Substitutions in a minibinder against a DUF6879 protein

The target is a DUF6879 domain-containing protein from Actinomadura sp. BRA 177.

Target sequence: MLCKNHFTMLHLDGFGAGSAWFGLIRAAVARGVAVRRARLVSEPVTDYIRFEHAVSGLHNVPAGEQIRWLSRRCASDLALPGNDFWVFDNRLVRFHHFSGDGQPLDDEFSEDPWVISLCLGAFEAVWSRAVDQAEFEPR

Starting binder sequence: MKDKELIKKLIEALEKSGMDKKFKSAIKDYFMFVLEEGKDIKKNIKKIEEILSELPDEPTKKYAKEIKKILKQ

Modelled complex:
Amino acid sequence: MLCKNHFTMLHLDGFGAGSAWFGLIRAAVARGVAVRRARLVSEPVTDYIRFEHAVSGLHNVPAGEQIRWLSRRCASDLALPGNDFWVFDNRLVRFHHFSGDGQPLDDEFSEDPWVISLCLGAFEAVWSRAVDQAEFEPR
Amino acid sequence: MKDKELIKKLIEALEKSGMDKKFKSAIKDYFMFVLEEGKDIKKNIKKIEEILSELPDEPTKKYAKEIKKILKQ
């Protein structure tokens, strides 16, 4: 059975999206895939997060990415995986690893149903509370 | 001026700025993204100038002014 074509991301600690990220979004949306990203941030935000929010509005959202933002203080009662991740078509998790100073490292993949369920549940919990990109004001 | 030359000048000024190192890296990645897209390069750089000029950090505001000067060349 074809799961609904969905890419979902819980974005915790990673720094921004580069051209490769934008290319992934554009290709997925062209195929009819729904792309959703939940961005969890600590307030008061850094100038980098203000920049990320502005750039996302200029490029990511018009490209078809659905982005919602949640202040980390609003997630105290949520059980979240420790690393940034994507879930592809409810079948594959890709964790992103970052060094302590924010440099991208290798990725970790899992098809374990337990891991998938954990990540999807965490994503949907954040998503349901999160504010749409256009309405979120970084403070 | 040509778009590659524009981006090169913007990056050179960025490297000399007093901005946070991680933020500099993010802006450089953005400039490379804009150059790779190859569309509306000056317009997108001006939008970034406007964003940076609104941020509270003084080195960032100073760099935004430098972007504005370079765009006029």

All structures and binding outcomes here are computed, and none has been checked by experiment.

Is the F23R/Y30H mutant predicted to be a weaker or stronger partner for the target than the starting design?

Prediction: Far weaker. In the binder's second helix, Phe23 lies against target Asp47, Tyr48 and Phe51, whereas Arg23 reaches only Asp47. Binder His30 keeps the contacts of Tyr30, including the hydrogen bond to target His59, and adds target Phe22. Lost aromatic packing at position 23 is a plausible cause, though the substitutions are not tested separately.

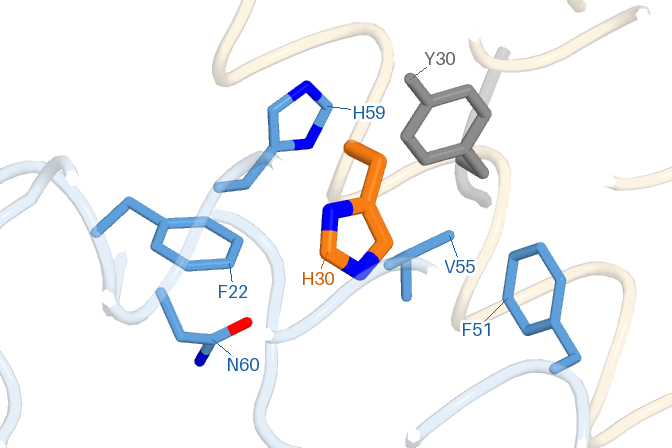
Y30H with target Phe22, Phe51, Val55 and His59, showing the old side chain in gray, the new one in orange and target residues in blue. Here and below, any dashes link polar atoms that lie close in one sampled model; a bond that most other predictions lack is treated as absent in the text.

Is I27M an upgrade?

Prediction: No, a downgrade. Both isoleucine and methionine at this second-helix position touch target Phe51. However, binder Tyr30 loses its contact with Phe51 and its hydrogen bond to target His59. The longer side chain may fit less neatly and disturb its neighbors.

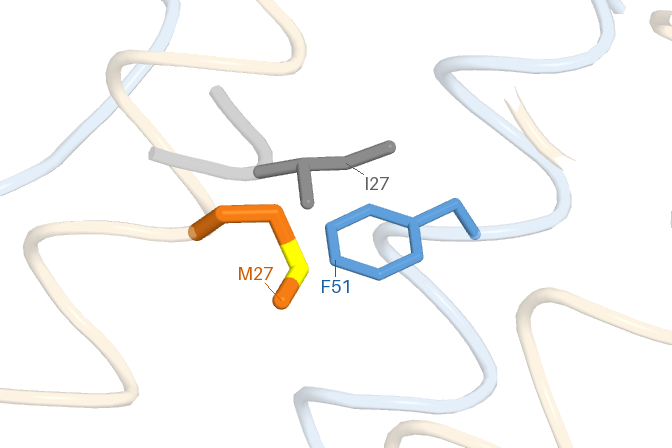
I27M beside target Phe51.

After I51L and D57W, is the binder expected to attach better than before?

Prediction: No, it attaches less well. In the third helix, binder Leu51 adds target Phe51 and Val55 to the Ala54 contact of Ile51. In the following loop, Trp57 replaces a like-charge pairing with target Asp47 with packing and a hydrogen bond. Yet binder Ala26 leaves target Tyr48, and binder Tyr30 again loses Phe51 and its hydrogen bond, which may outweigh the local gains.

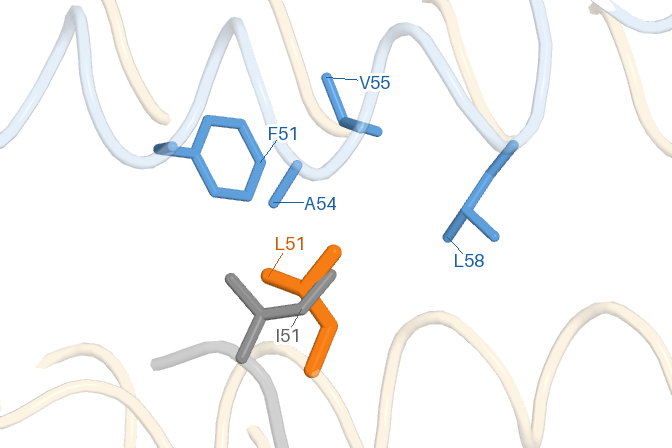
I51L with target Phe51, Ala54, Val55 and Leu58.

Is the E37L/L55Q mutant predicted to be the better binder?

Prediction: No, it is comparable. Binder Glu37, in the second helix, rests on target Phe22 and forms a salt bridge with target Arg26; Leu37 only grazes the target. In the loop, binder Gln55 touches target Asp47 and Arg50 as Leu55 does. The salt bridge seems dispensable in this pairing, although glutamine, suited to charged neighbors, could be compensating.

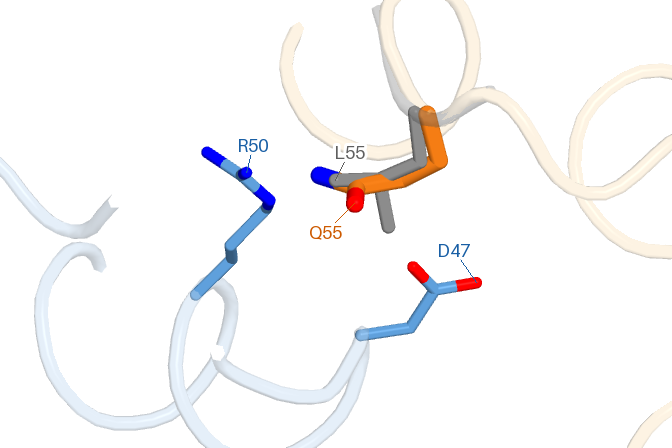
L55Q beside target Asp47 and Arg50.

True or false: the E37Y mutant is predicted to bind less tightly than the running best.

Prediction: True, it binds less tightly. Binder Tyr37 leans on target Arg26, but gives up the salt bridge and the contact with target Phe22. Since the leucine mutant loses these too and holds level, charge may not be the whole explanation; the bulky ring may also fit poorly.

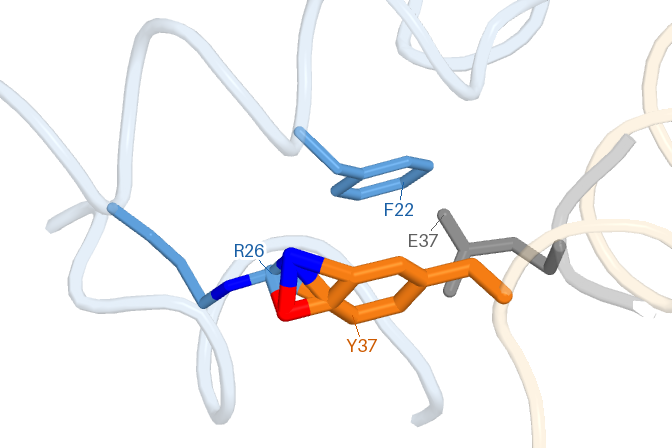
E37Y with target Phe22 and Arg26.

Is the N44R mutant a weaker or stronger partner in the model?

Prediction: Apparently neither. Binder Asn44, in the third helix, only brushes target His59, and Arg44 makes no lasting contact, so the position seems peripheral. Binder Tyr30 loses target Phe51 and its hydrogen bond here too, which shows that those losses do not always bring a penalty.

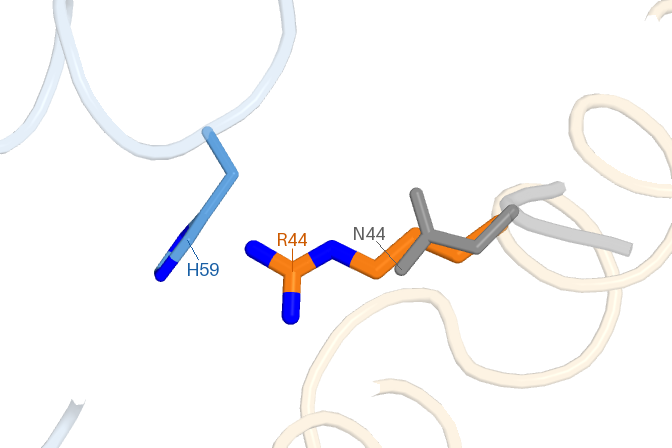
N44R near target His59.

Is F33L with D57S an upgrade?

Prediction: No, more of a sidegrade. Binder Phe33, in the second helix, covers target Ser19, Phe22 and His59, while Leu33 keeps only Phe22. Binder Ser57 removes the negative charge near target Asp47 and hydrogen-bonds to it through both side chain and backbone. The substitutions may offset each other, or both may matter little.

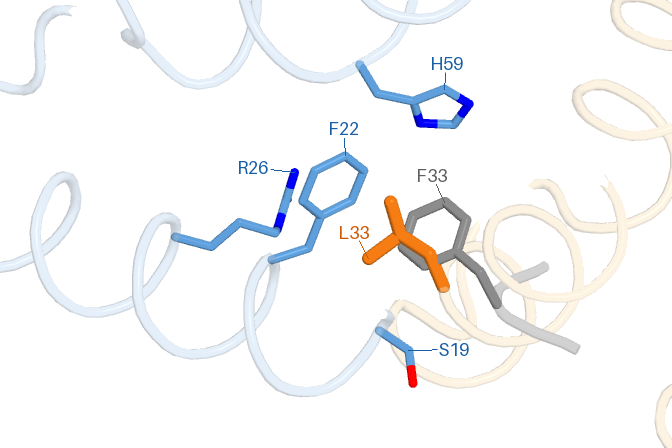
F33L with target Ser19, Phe22, Arg26 and His59.

With E36R and E37I, is the binder expected to hold the target better than before?

Prediction: No, it holds far less well. Binder Glu36 hydrogen-bonds to target Ser19, and binder Glu37 engages target Phe22 and Arg26; neither replacement keeps a stable contact. This end of the second helix loses its polar links, and the swing toward positive charge probably sits badly near Arg26. The share due to each substitution is unknown.

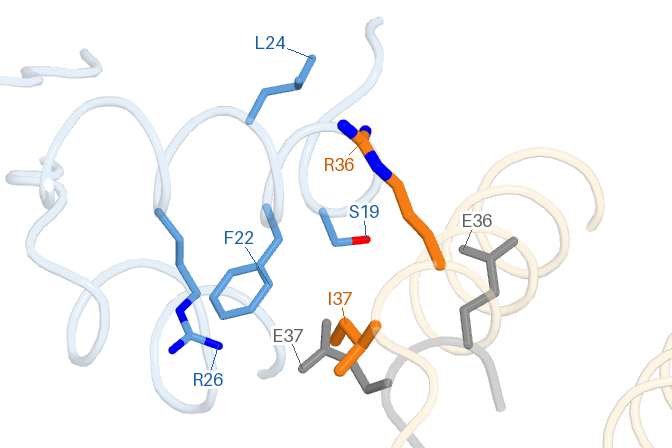
E36R and E37I with target Ser19, Phe22, Leu24 and Arg26.

Does A26M give a better predicted binder?

Prediction: No, a comparable one. Binder Ala26, in the second helix, touches target Tyr48, and Met26 extends to target Phe15, Phe51 and Glu52 as well. There appears to be room for a long side chain, but the contacts do not explain why filling it brings no benefit.

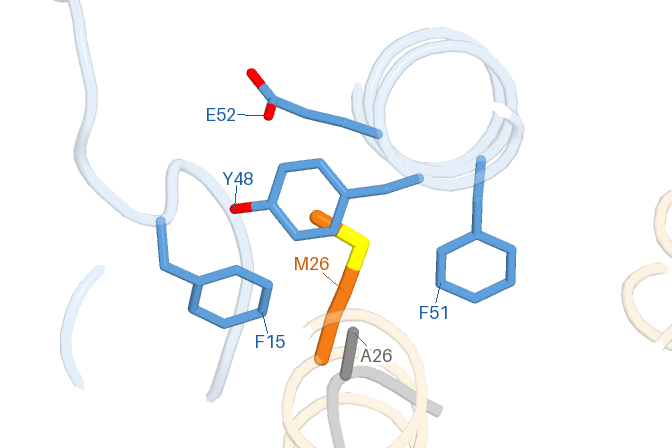
A26M among target Phe15, Tyr48, Phe51 and Glu52.

True or false: the F23Y/E36P mutant has lower predicted affinity than the running best.

Prediction: True, it is lower. Binder Tyr23 retains the contacts of Phe23, but Pro36 loses the hydrogen bond to target Ser19. Nearby, binder Val34 takes over from Phe33 against target Phe22 and His59. That shift suggests proline distorts the helix, though a cost from the tyrosine hydroxyl cannot be excluded.

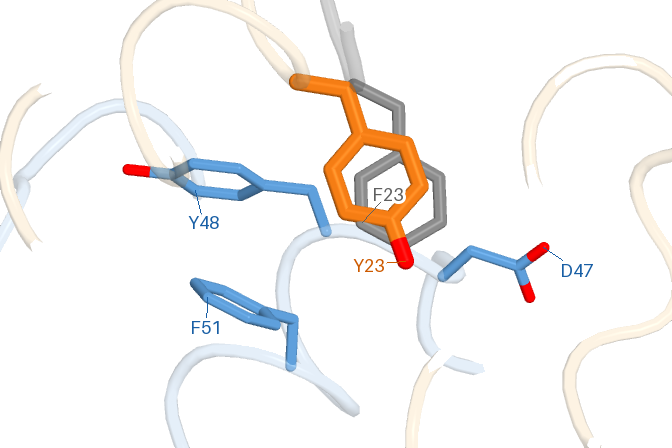
F23Y with target Asp47, Tyr48 and Phe51.

Is the F33S mutant modelled as a weaker or stronger partner?

Prediction: Stronger, it appears. Binder Ser33 gives up the ring's contacts with target Ser19 and His59, keeps target Phe22, and hydrogen-bonds to the backbone of target Ala20. Binder Lys21 also meets target Gln103. A small polar residue seems to suit this loop, offering a bond that phenylalanine and leucine side chains cannot make. F33S is carried forward into the running best.

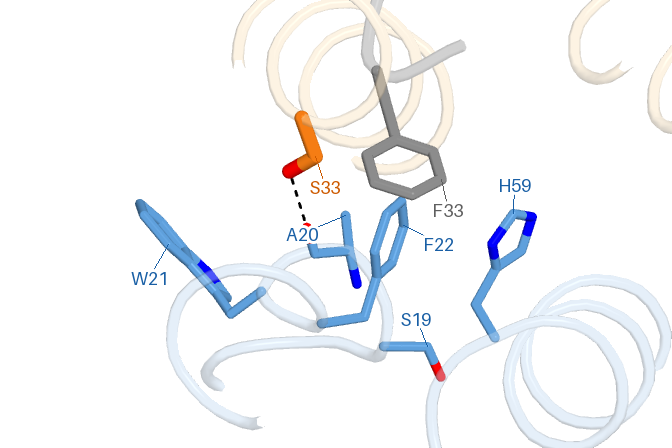
F33S with target Ser19, Ala20, Trp21, Phe22 and His59.

Is K39L an upgrade on this new running best?

Prediction: No, a sidegrade. Binder Lys39, in the loop after the second helix, has no persistent target contact, while Leu39 reaches target Phe22. Binder Ala26 also picks up target Phe51. The new hydrophobic contact at the loop may be too exposed to contribute much.

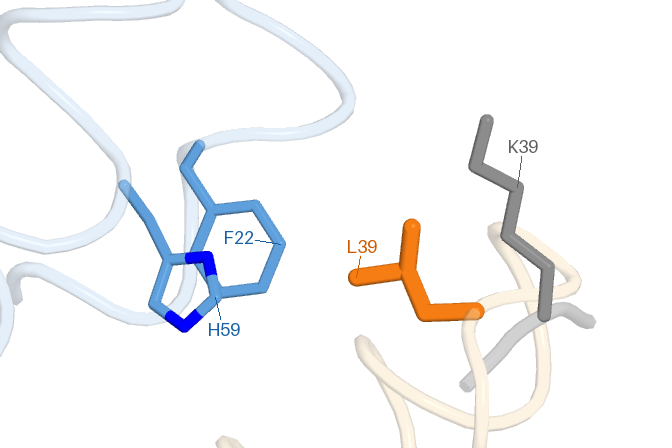
K39L near target Phe22 and His59.

After I48A and D57S, is the binder expected to attach better than before?

Prediction: Yes, it attaches better. Shortening binder Ile48, in the third helix, removes its contact with target Phe51. Binder Ser57 keeps the backbone hydrogen bond that Asp57 now makes to target Asp47, adds one from its side chain, and removes the like charge. Binder Thr60 also bonds to Asp47, while Lys21 leaves target Gln103.

Hydroxyl donors suit a carboxylate, but D57S brings no gain when paired with F33L, so Ala48 or the Ser33 background may matter too. Both substitutions join the running best.

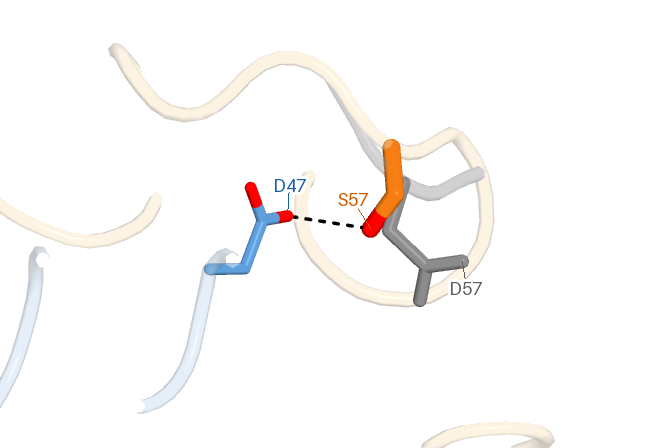
D57S beside target Asp47.

Is the L52I mutant predicted to be the better binder?

Prediction: No, it is comparable. Leucine and isoleucine at this third-helix position both lie against target Phe51. They match in size and hydrophobicity, and the site seems indifferent to where the side chain branches.

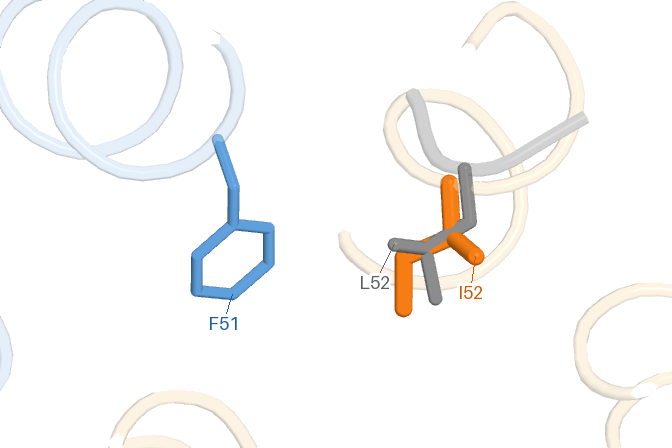
L52I beside target Phe51.

True or false: the F23V/P56V mutant is computed to bind less tightly than the running best.

Prediction: True, its grip is looser. Binder Val23 still touches target Asp47 and Tyr48 but falls short of Phe51. In the loop, binder Val56 has only a glancing contact with Asp47, where Pro56 sits firmly, and binder Thr60 loses its hydrogen bond. Either the missing ring or a less rigid loop could be responsible.

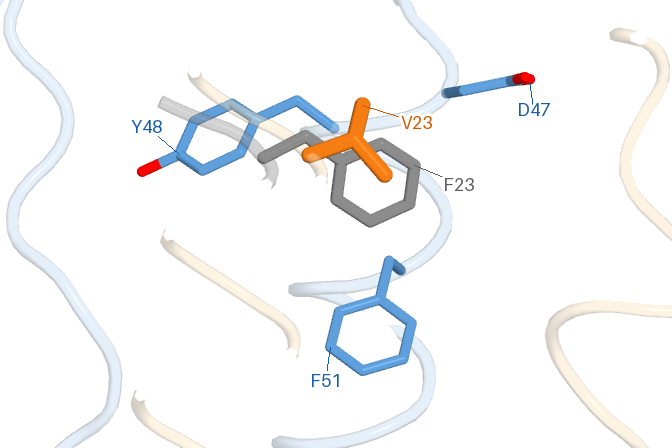
F23V with target Asp47, Tyr48 and Phe51.

Does I27F make a weaker or stronger predicted partner?

Prediction: Weaker, it appears. Binder Phe27 touches target Phe51 as Ile27 does, but contacts shift along the helix. Binder Lys22 trades packing on target Phe15 for a hydrogen bond to the backbone of target Asp13, and binder Glu37 leaves target Gly23. As with methionine, a side chain reaching farther than isoleucine may unsettle the helix's fit.

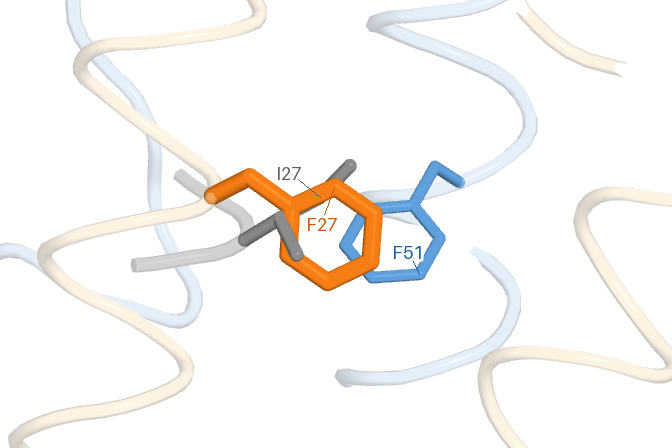
I27F beside target Phe51.

The best design overall carries F33S, I48A and D57S. It is predicted to bind far better than the starting design, and its interface is modelled with confidence.

Final binder sequence: MKDKELIKKLIEALEKSGMDKKFKSAIKDYFMSVLEEGKDIKKNIKKAEEILSELPSEPTKKYAKEIKKILKQ

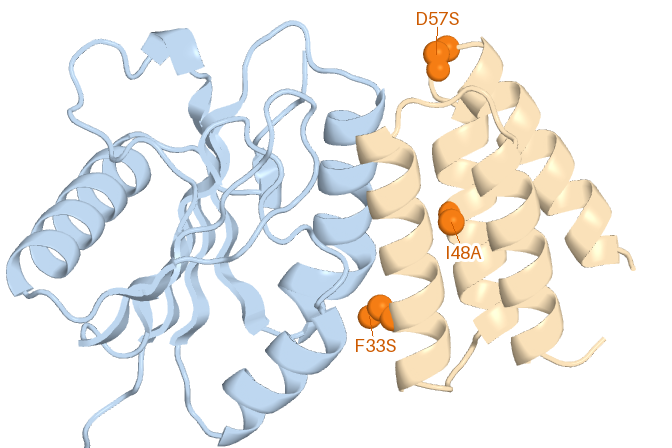
The final complex, with the target in pale blue, the binder in pale orange and the side chains that differ from the start as orange spheres.

The predictions favor a hydrophobic center around target Phe51, supplied by binder Phe23, Ile27, Tyr30 and Ile51, with leucine or isoleucine at 52. Binder Tyr30 also hydrogen-bonds to target His59. Isoleucine is preferred to methionine or phenylalanine at binder position 27. Phenylalanine is the safest choice at 23, although every replacement there comes with a second substitution.

At the edges, the predictions favor small polar side chains: binder Ser33 against the backbone of target Ala20, and binder Ser57 and Thr60 around target Asp47, with Ser57 succeeding in the company of Ala48. Binder Glu37 is worth keeping opposite target Arg26. They argue against tyrosine at binder position 37 and, on evidence from paired substitutions, against proline or arginine at 36. Extra hydrophobic contact from binder positions 26 and 39 brings no predicted gain.